# Fitting a minibinder to a Listeria N-acetyltransferase

The surface this binder covers on a Listeria N-acetyltransferase runs from a loop, along a helix bearing methionine and leucine side chains, to several strands with more polar ones. The binder is a miniprotein of 63 residues.

Target sequence: MENRKQMIKTERLFLSEMTLADTEILFGYWSDDSVTRYMNIEPFQSLQPVEEMIRMLRQLEIEGKALRCVIILQATGEIIGTCGFNYIDHENHRAEIAYDLGTRFWKRGYATEAVRALMEWGKESFELHRIEAKVDPRNSASIALLEKLGFSKEGLLRDYEKIGETYQDVQLFSWIDEIQ

Starting binder sequence: MSEKVKKIAEKNSQALPFSYASLAKLVEEAGLSKEEQKELIRVFLNKPLPRPARYVYEELLKE

Every complex described here is a computed model, and every outcome a prediction drawn from it, not a measurement. Each step makes one or more swaps in the parent sequence, meaning the best binder so far, and is judged against that parent.

## Along the target helix

Step 1 is S22Q, at a binder loop serine that hydrogen-bonds to target E52. Predicted binding is essentially unchanged, and the parent sequence stays. Glutamine only grazes target E52, which suggests that the hydrogen bond contributes little.

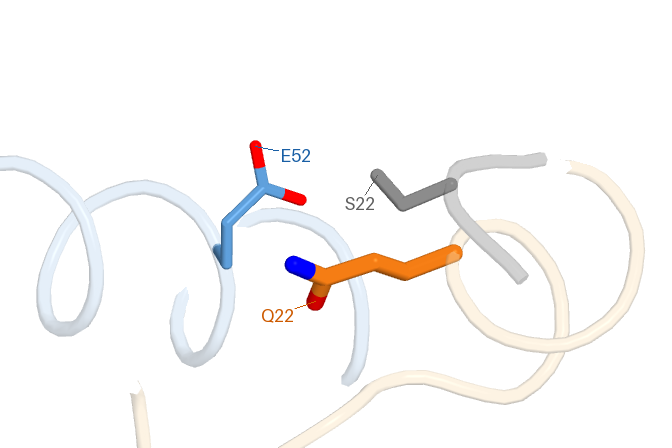
S22Q beside target E52, with the old side chain in gray, the new one in orange and the target in blue. These views use one predicted model apiece and draw its polar contacts as dashes; the discussion ignores those that don't recur across predictions.

Step 2, A53E, replaces an alanine in binder helix 4 that just brushes target M56. The modelled interface improves, and the swap is kept. Glutamate rests against target M56, while binder Y20 gains contact with target L60 and E63, hydrogen-bonding to the latter. The benefit may come from this reseating more than from the new charge.

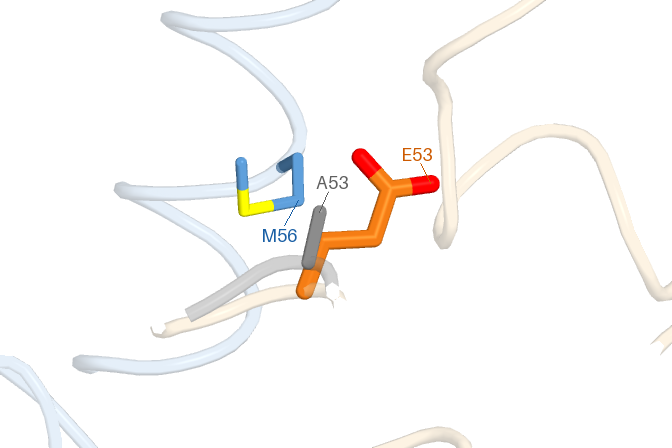
A53E next to target M56.

Step 3 is Y20W. This loop tyrosine lies across target M56, Q59, L60 and E63, with a hydrogen bond to E63. The swap is predicted to diminish binding and is dropped. Tryptophan loses that bond and the contact with target M56, and binder R51 no longer packs against target K134. Tyrosine's smaller ring and hydroxyl probably suit this partly greasy, partly polar patch better.

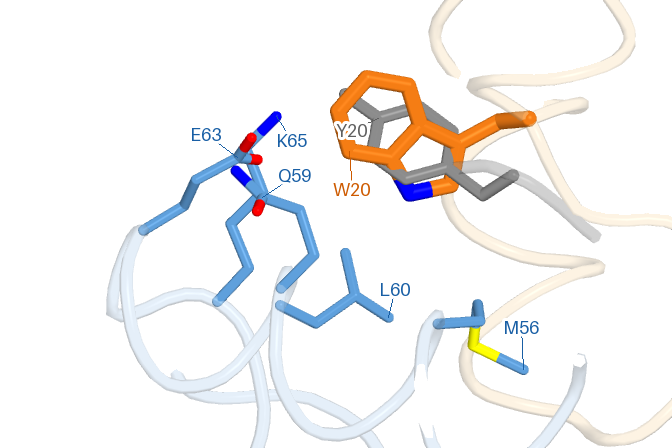
Y20W among target M56, Q59, L60, E63 and K65.

## Helix 4 and the loop leading into it

Step 4, L49A, changes a loop residue whose backbone hydrogen-bonds to the backbone of target N40. The variant is far inferior by the score and is discarded. It cannot be placed reliably on the target. Alanine could make the same backbone bond, so the leucine side chain may be needed to shape the loop.

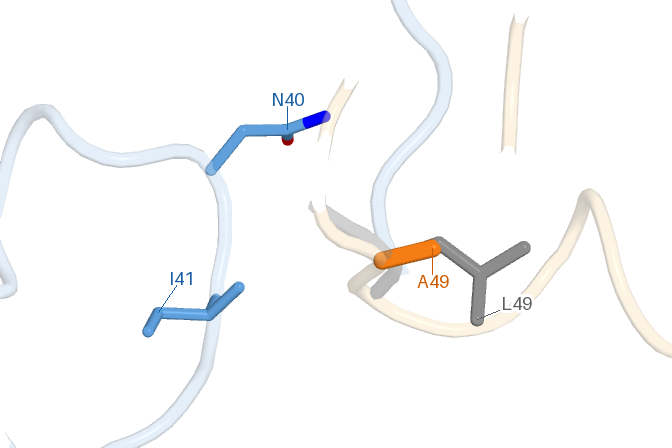
L49A near target N40 and I41.

Step 5 is P52S+E53W, in helix 4, where the proline touches target L57 and N86 and the glutamate touches target M56. The modelled interaction gets weaker, so neither swap is kept. Serine retains only target N86, while tryptophan spreads over target E52, M53 and M56. Binder S19, R51 and V56 gain contacts, but binder Y20 loses its hydrogen bond. Lost proline rigidity or added bulk could be responsible; either way, new contacts do not guarantee a better design.

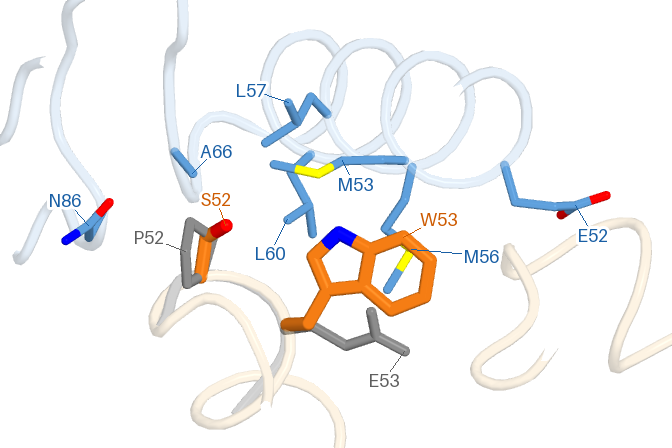
P52S+E53W with target E52, M53, M56, L57, L60, A66 and N86.

Step 6, Y55D, replaces a helix 4 tyrosine that sits against target N86, Y87 and E96 and hydrogen-bonds to target E96 and K134. This is predicted to diminish binding sharply, and the parent sequence stands. No trustworthy arrangement emerges. Aspartate is probably too short to fill the ring's place, and it brings a negative charge toward target E96.

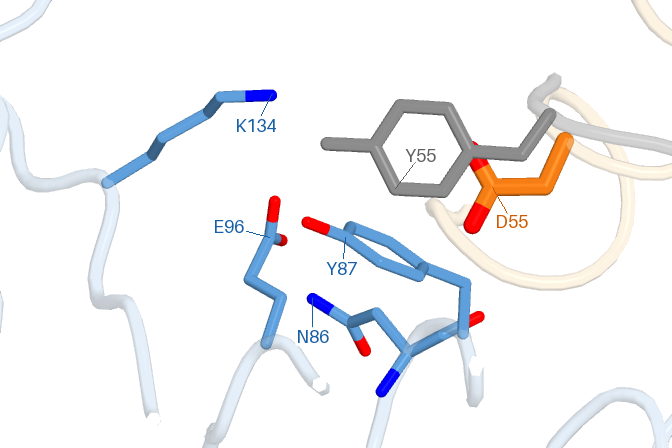
Y55D laid onto the earlier design's pose, with target N86, Y87, E96 and K134.

## Around helix 3 and the binder loops

Step 7 is A15S+L45W. The loop alanine lightly touches target Q48, and the leucine, in helix 3, skims target K162. The pair is far inferior by the score and is set aside. The binder's placement becomes uncertain; such faint original contacts do not explain why, and neither swap can be singled out.

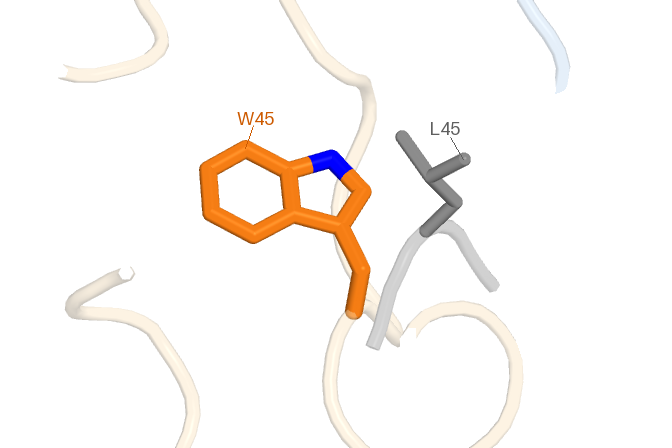
L45W laid onto the earlier design's pose, with no target residue close enough to draw.

Step 8 makes L45E alone, at the same leucine beside target K162. The modelled interface deteriorates severely, and leucine stays. Again there is no dependable complex. Since both variants at this position fare badly, leucine may support the binder's own fold.

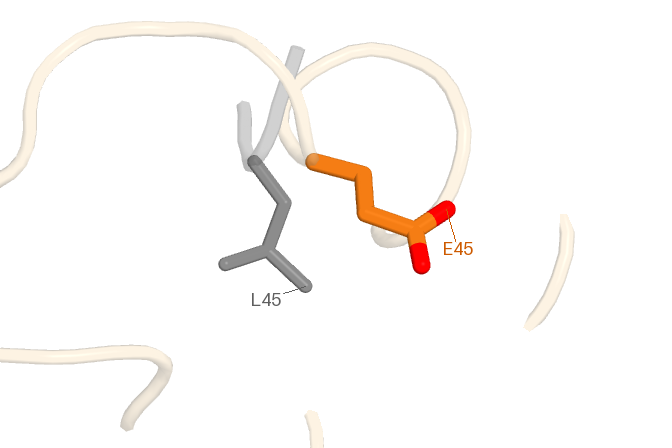
L45E overlaid on the earlier design's pose, with no target residue near enough to show.

Step 9, P50G, changes a loop proline nestled against target I41 and M53. The modelled interaction gets much weaker, and the swap is dropped. The model finds no convincing placement. Glycine removes a nonpolar ring and frees the backbone, so it likely costs both packing and loop stiffness.

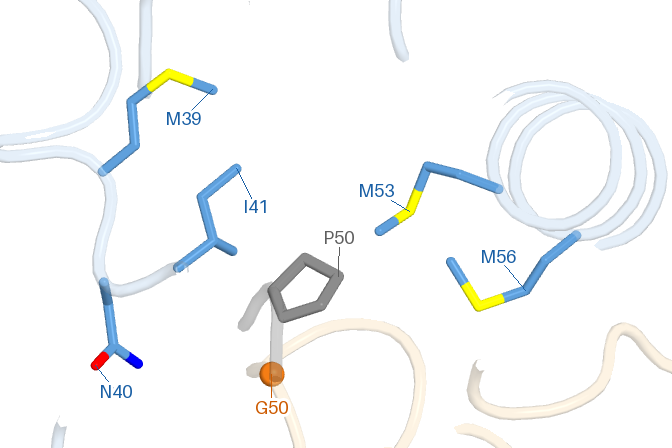
P50G with target M39, N40, I41, M53 and M56.

Step 10 is N46S, in helix 3, where the asparagine's backbone hydrogen-bonds to that of target G164. The swap is predicted to boost binding and joins A53E in the parent sequence. Serine makes no lasting contact with the target, but binder F18 now leans on target E52. Giving up the bond may let the binder settle better elsewhere, though the contacts do not establish this.

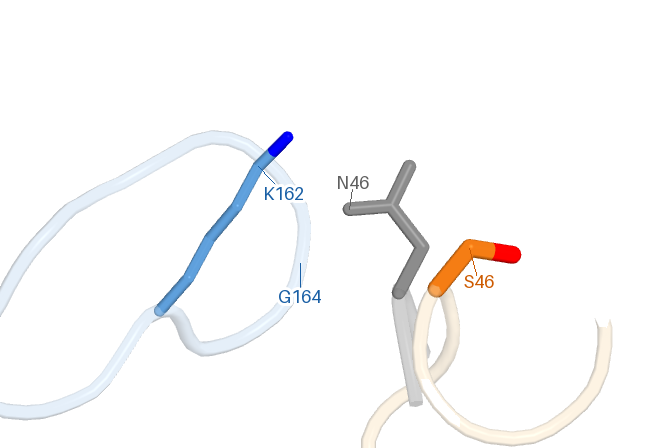
N46S near target K162 and G164.

## Facing target E52 and M56

Step 11 is S22Q+E63K. Binder S22 now only grazes target E52, and binder E63, at the chain's end, has no persistent partner on the target. The modelled interface deteriorates greatly, and both swaps are discarded. Neither new residue holds the target, yet binder F18 loses target F44 and P49, and binder Y20 loses target M56. The charge reversal is a suspect, since S22Q was neutral earlier, but that was in a different parent sequence.

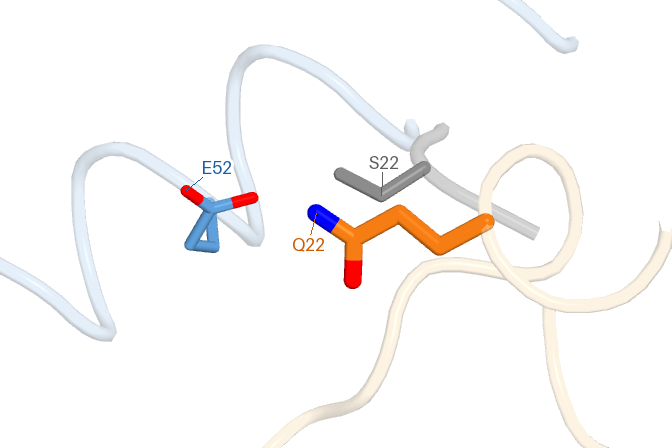
The S22Q swap of this pair, beside target E52.

Step 12 is S19A+E53A. The loop serine has no stable target contact, and the glutamate lies against target M56. The result is far superior by the score and becomes the parent sequence, undoing A53E. Binder A19 brushes target E52, and binder A53 keeps the contact with target M56. Binder Q14 now meets target F44 and hydrogen-bonds to the backbone of target P43 and Q45, although binder F18 loses target P49. A repositioned loop could explain the gain, but the credit cannot be divided between the swaps.

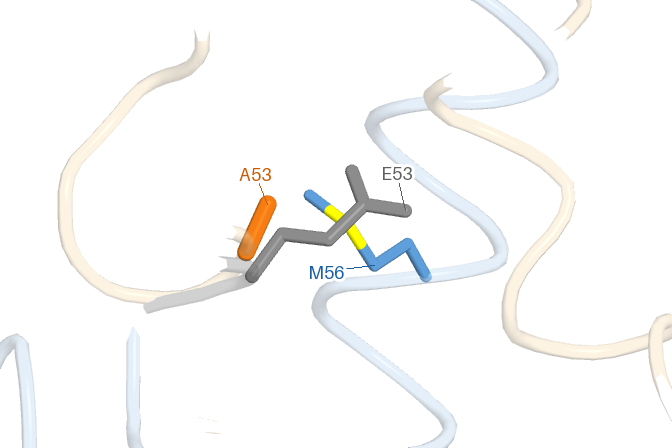
E53A next to target M56.

## Helix 4 between the target's strands and helix

Step 13, R51F, replaces an arginine that lies against target N86 and K134, hydrogen-bonds to the latter's backbone and forms a salt bridge with target E161. It is predicted to diminish binding greatly and is not kept. No reliable complex results. Phenylalanine offers neither charge nor side-chain hydrogen bonds, which this polar site appears to require.

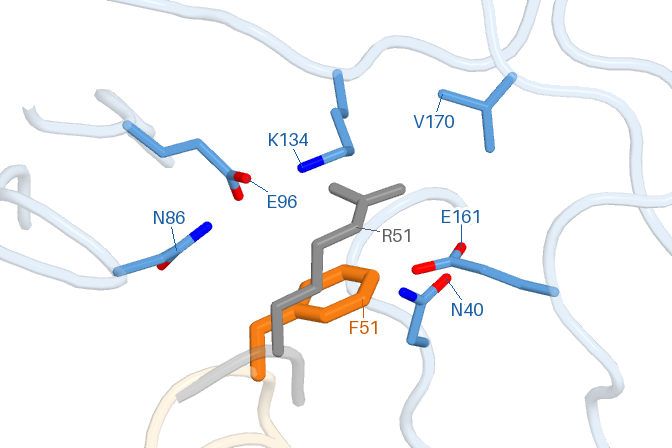
R51F laid onto the earlier design's pose, with target N40, N86, E96, K134, E161 and V170.

Step 14, V56A, trims a valine that touches target L60. The modelled interaction holds about level, and the parent sequence keeps valine. Alanine still reaches target L60, so a small nonpolar side chain seems sufficient.

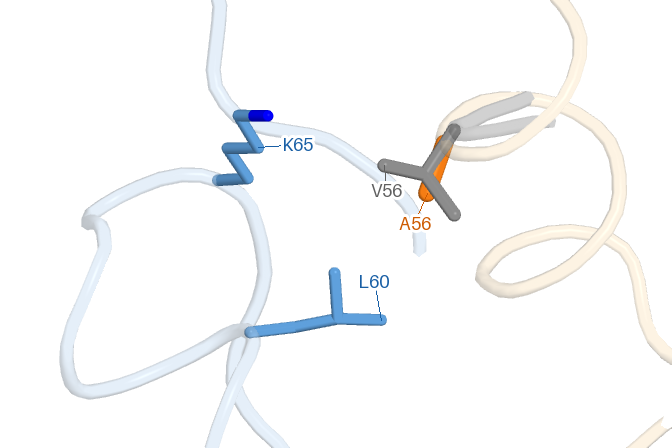
V56A with target L60 and K65.

Step 15 is R54E, at a helix 4 arginine with no sustained target contact. The variant is far inferior by the score and is dropped. Its position on the target is unresolved. Repulsion from nearby target E161 is conceivable, but no direct contact accounts for the loss.

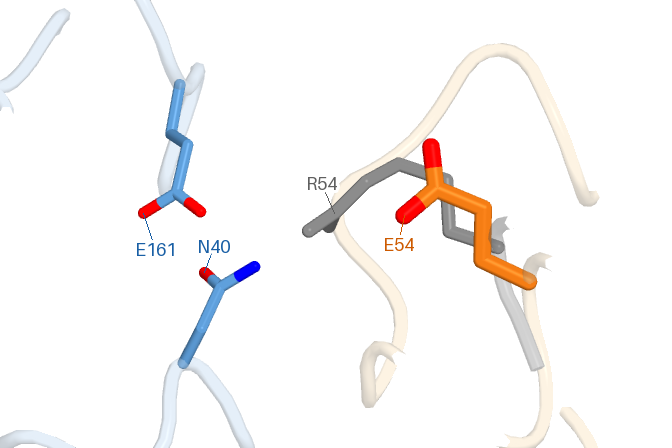
R54E near target N40 and E161.

Step 16, R54F, puts an uncharged ring in place of the same arginine. The modelled interaction gets far weaker, and arginine stays. This variant also lacks a credible placement, so repulsion alone cannot explain both results. Arginine may stabilize the binder or supply a useful positive charge near the target.

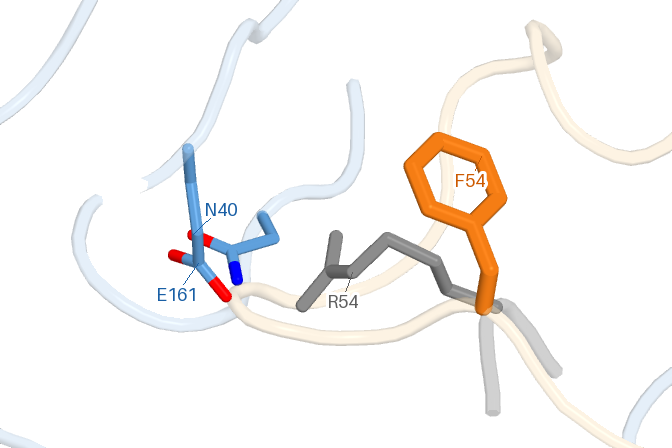
R54F overlaid on the earlier design's pose, with target N40 and E161.

## The interface as a whole

The best design is the parent sequence from step 12. It differs from the start by S19A+N46S, is far superior to it by the score, and has a confidently predicted interface.

Final binder sequence: MSEKVKKIAEKNSQALPFAYASLAKLVEEAGLSKEEQKELIRVFLSKPLPRPARYVYEELLKE

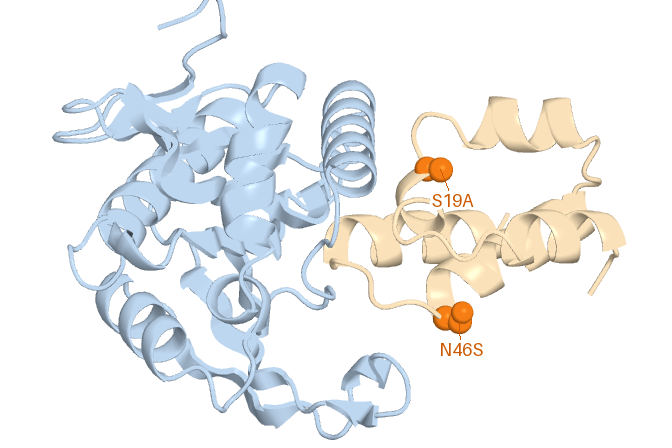
The final complex, with the target in pale blue, the binder in pale orange and the side chains that differ from the start as orange spheres.

At the target's polar strands, the predictions favor arginine at binder position 51 and tyrosine at 55, side chains with reach and hydrogen-bonding ends. Just before them, they favor leucine at 49 and proline at 50, in a loop whose backbone pairs with target N40. Along the target helix, binder F18 and Y20 supply aromatic packing and binder P52 a compact ring, while small side chains suffice at binder positions 53 and 56. The best model also has alanine at 19, serine at 46, and binder Q14 bonded to the target loop's backbone.

The predictions argue against tryptophan at binder position 20, glycine at 50, and losing the polar contacts of 51 or 55. They also caution against replacing binder L45 or R54, which appear to matter even though they hardly meet the target.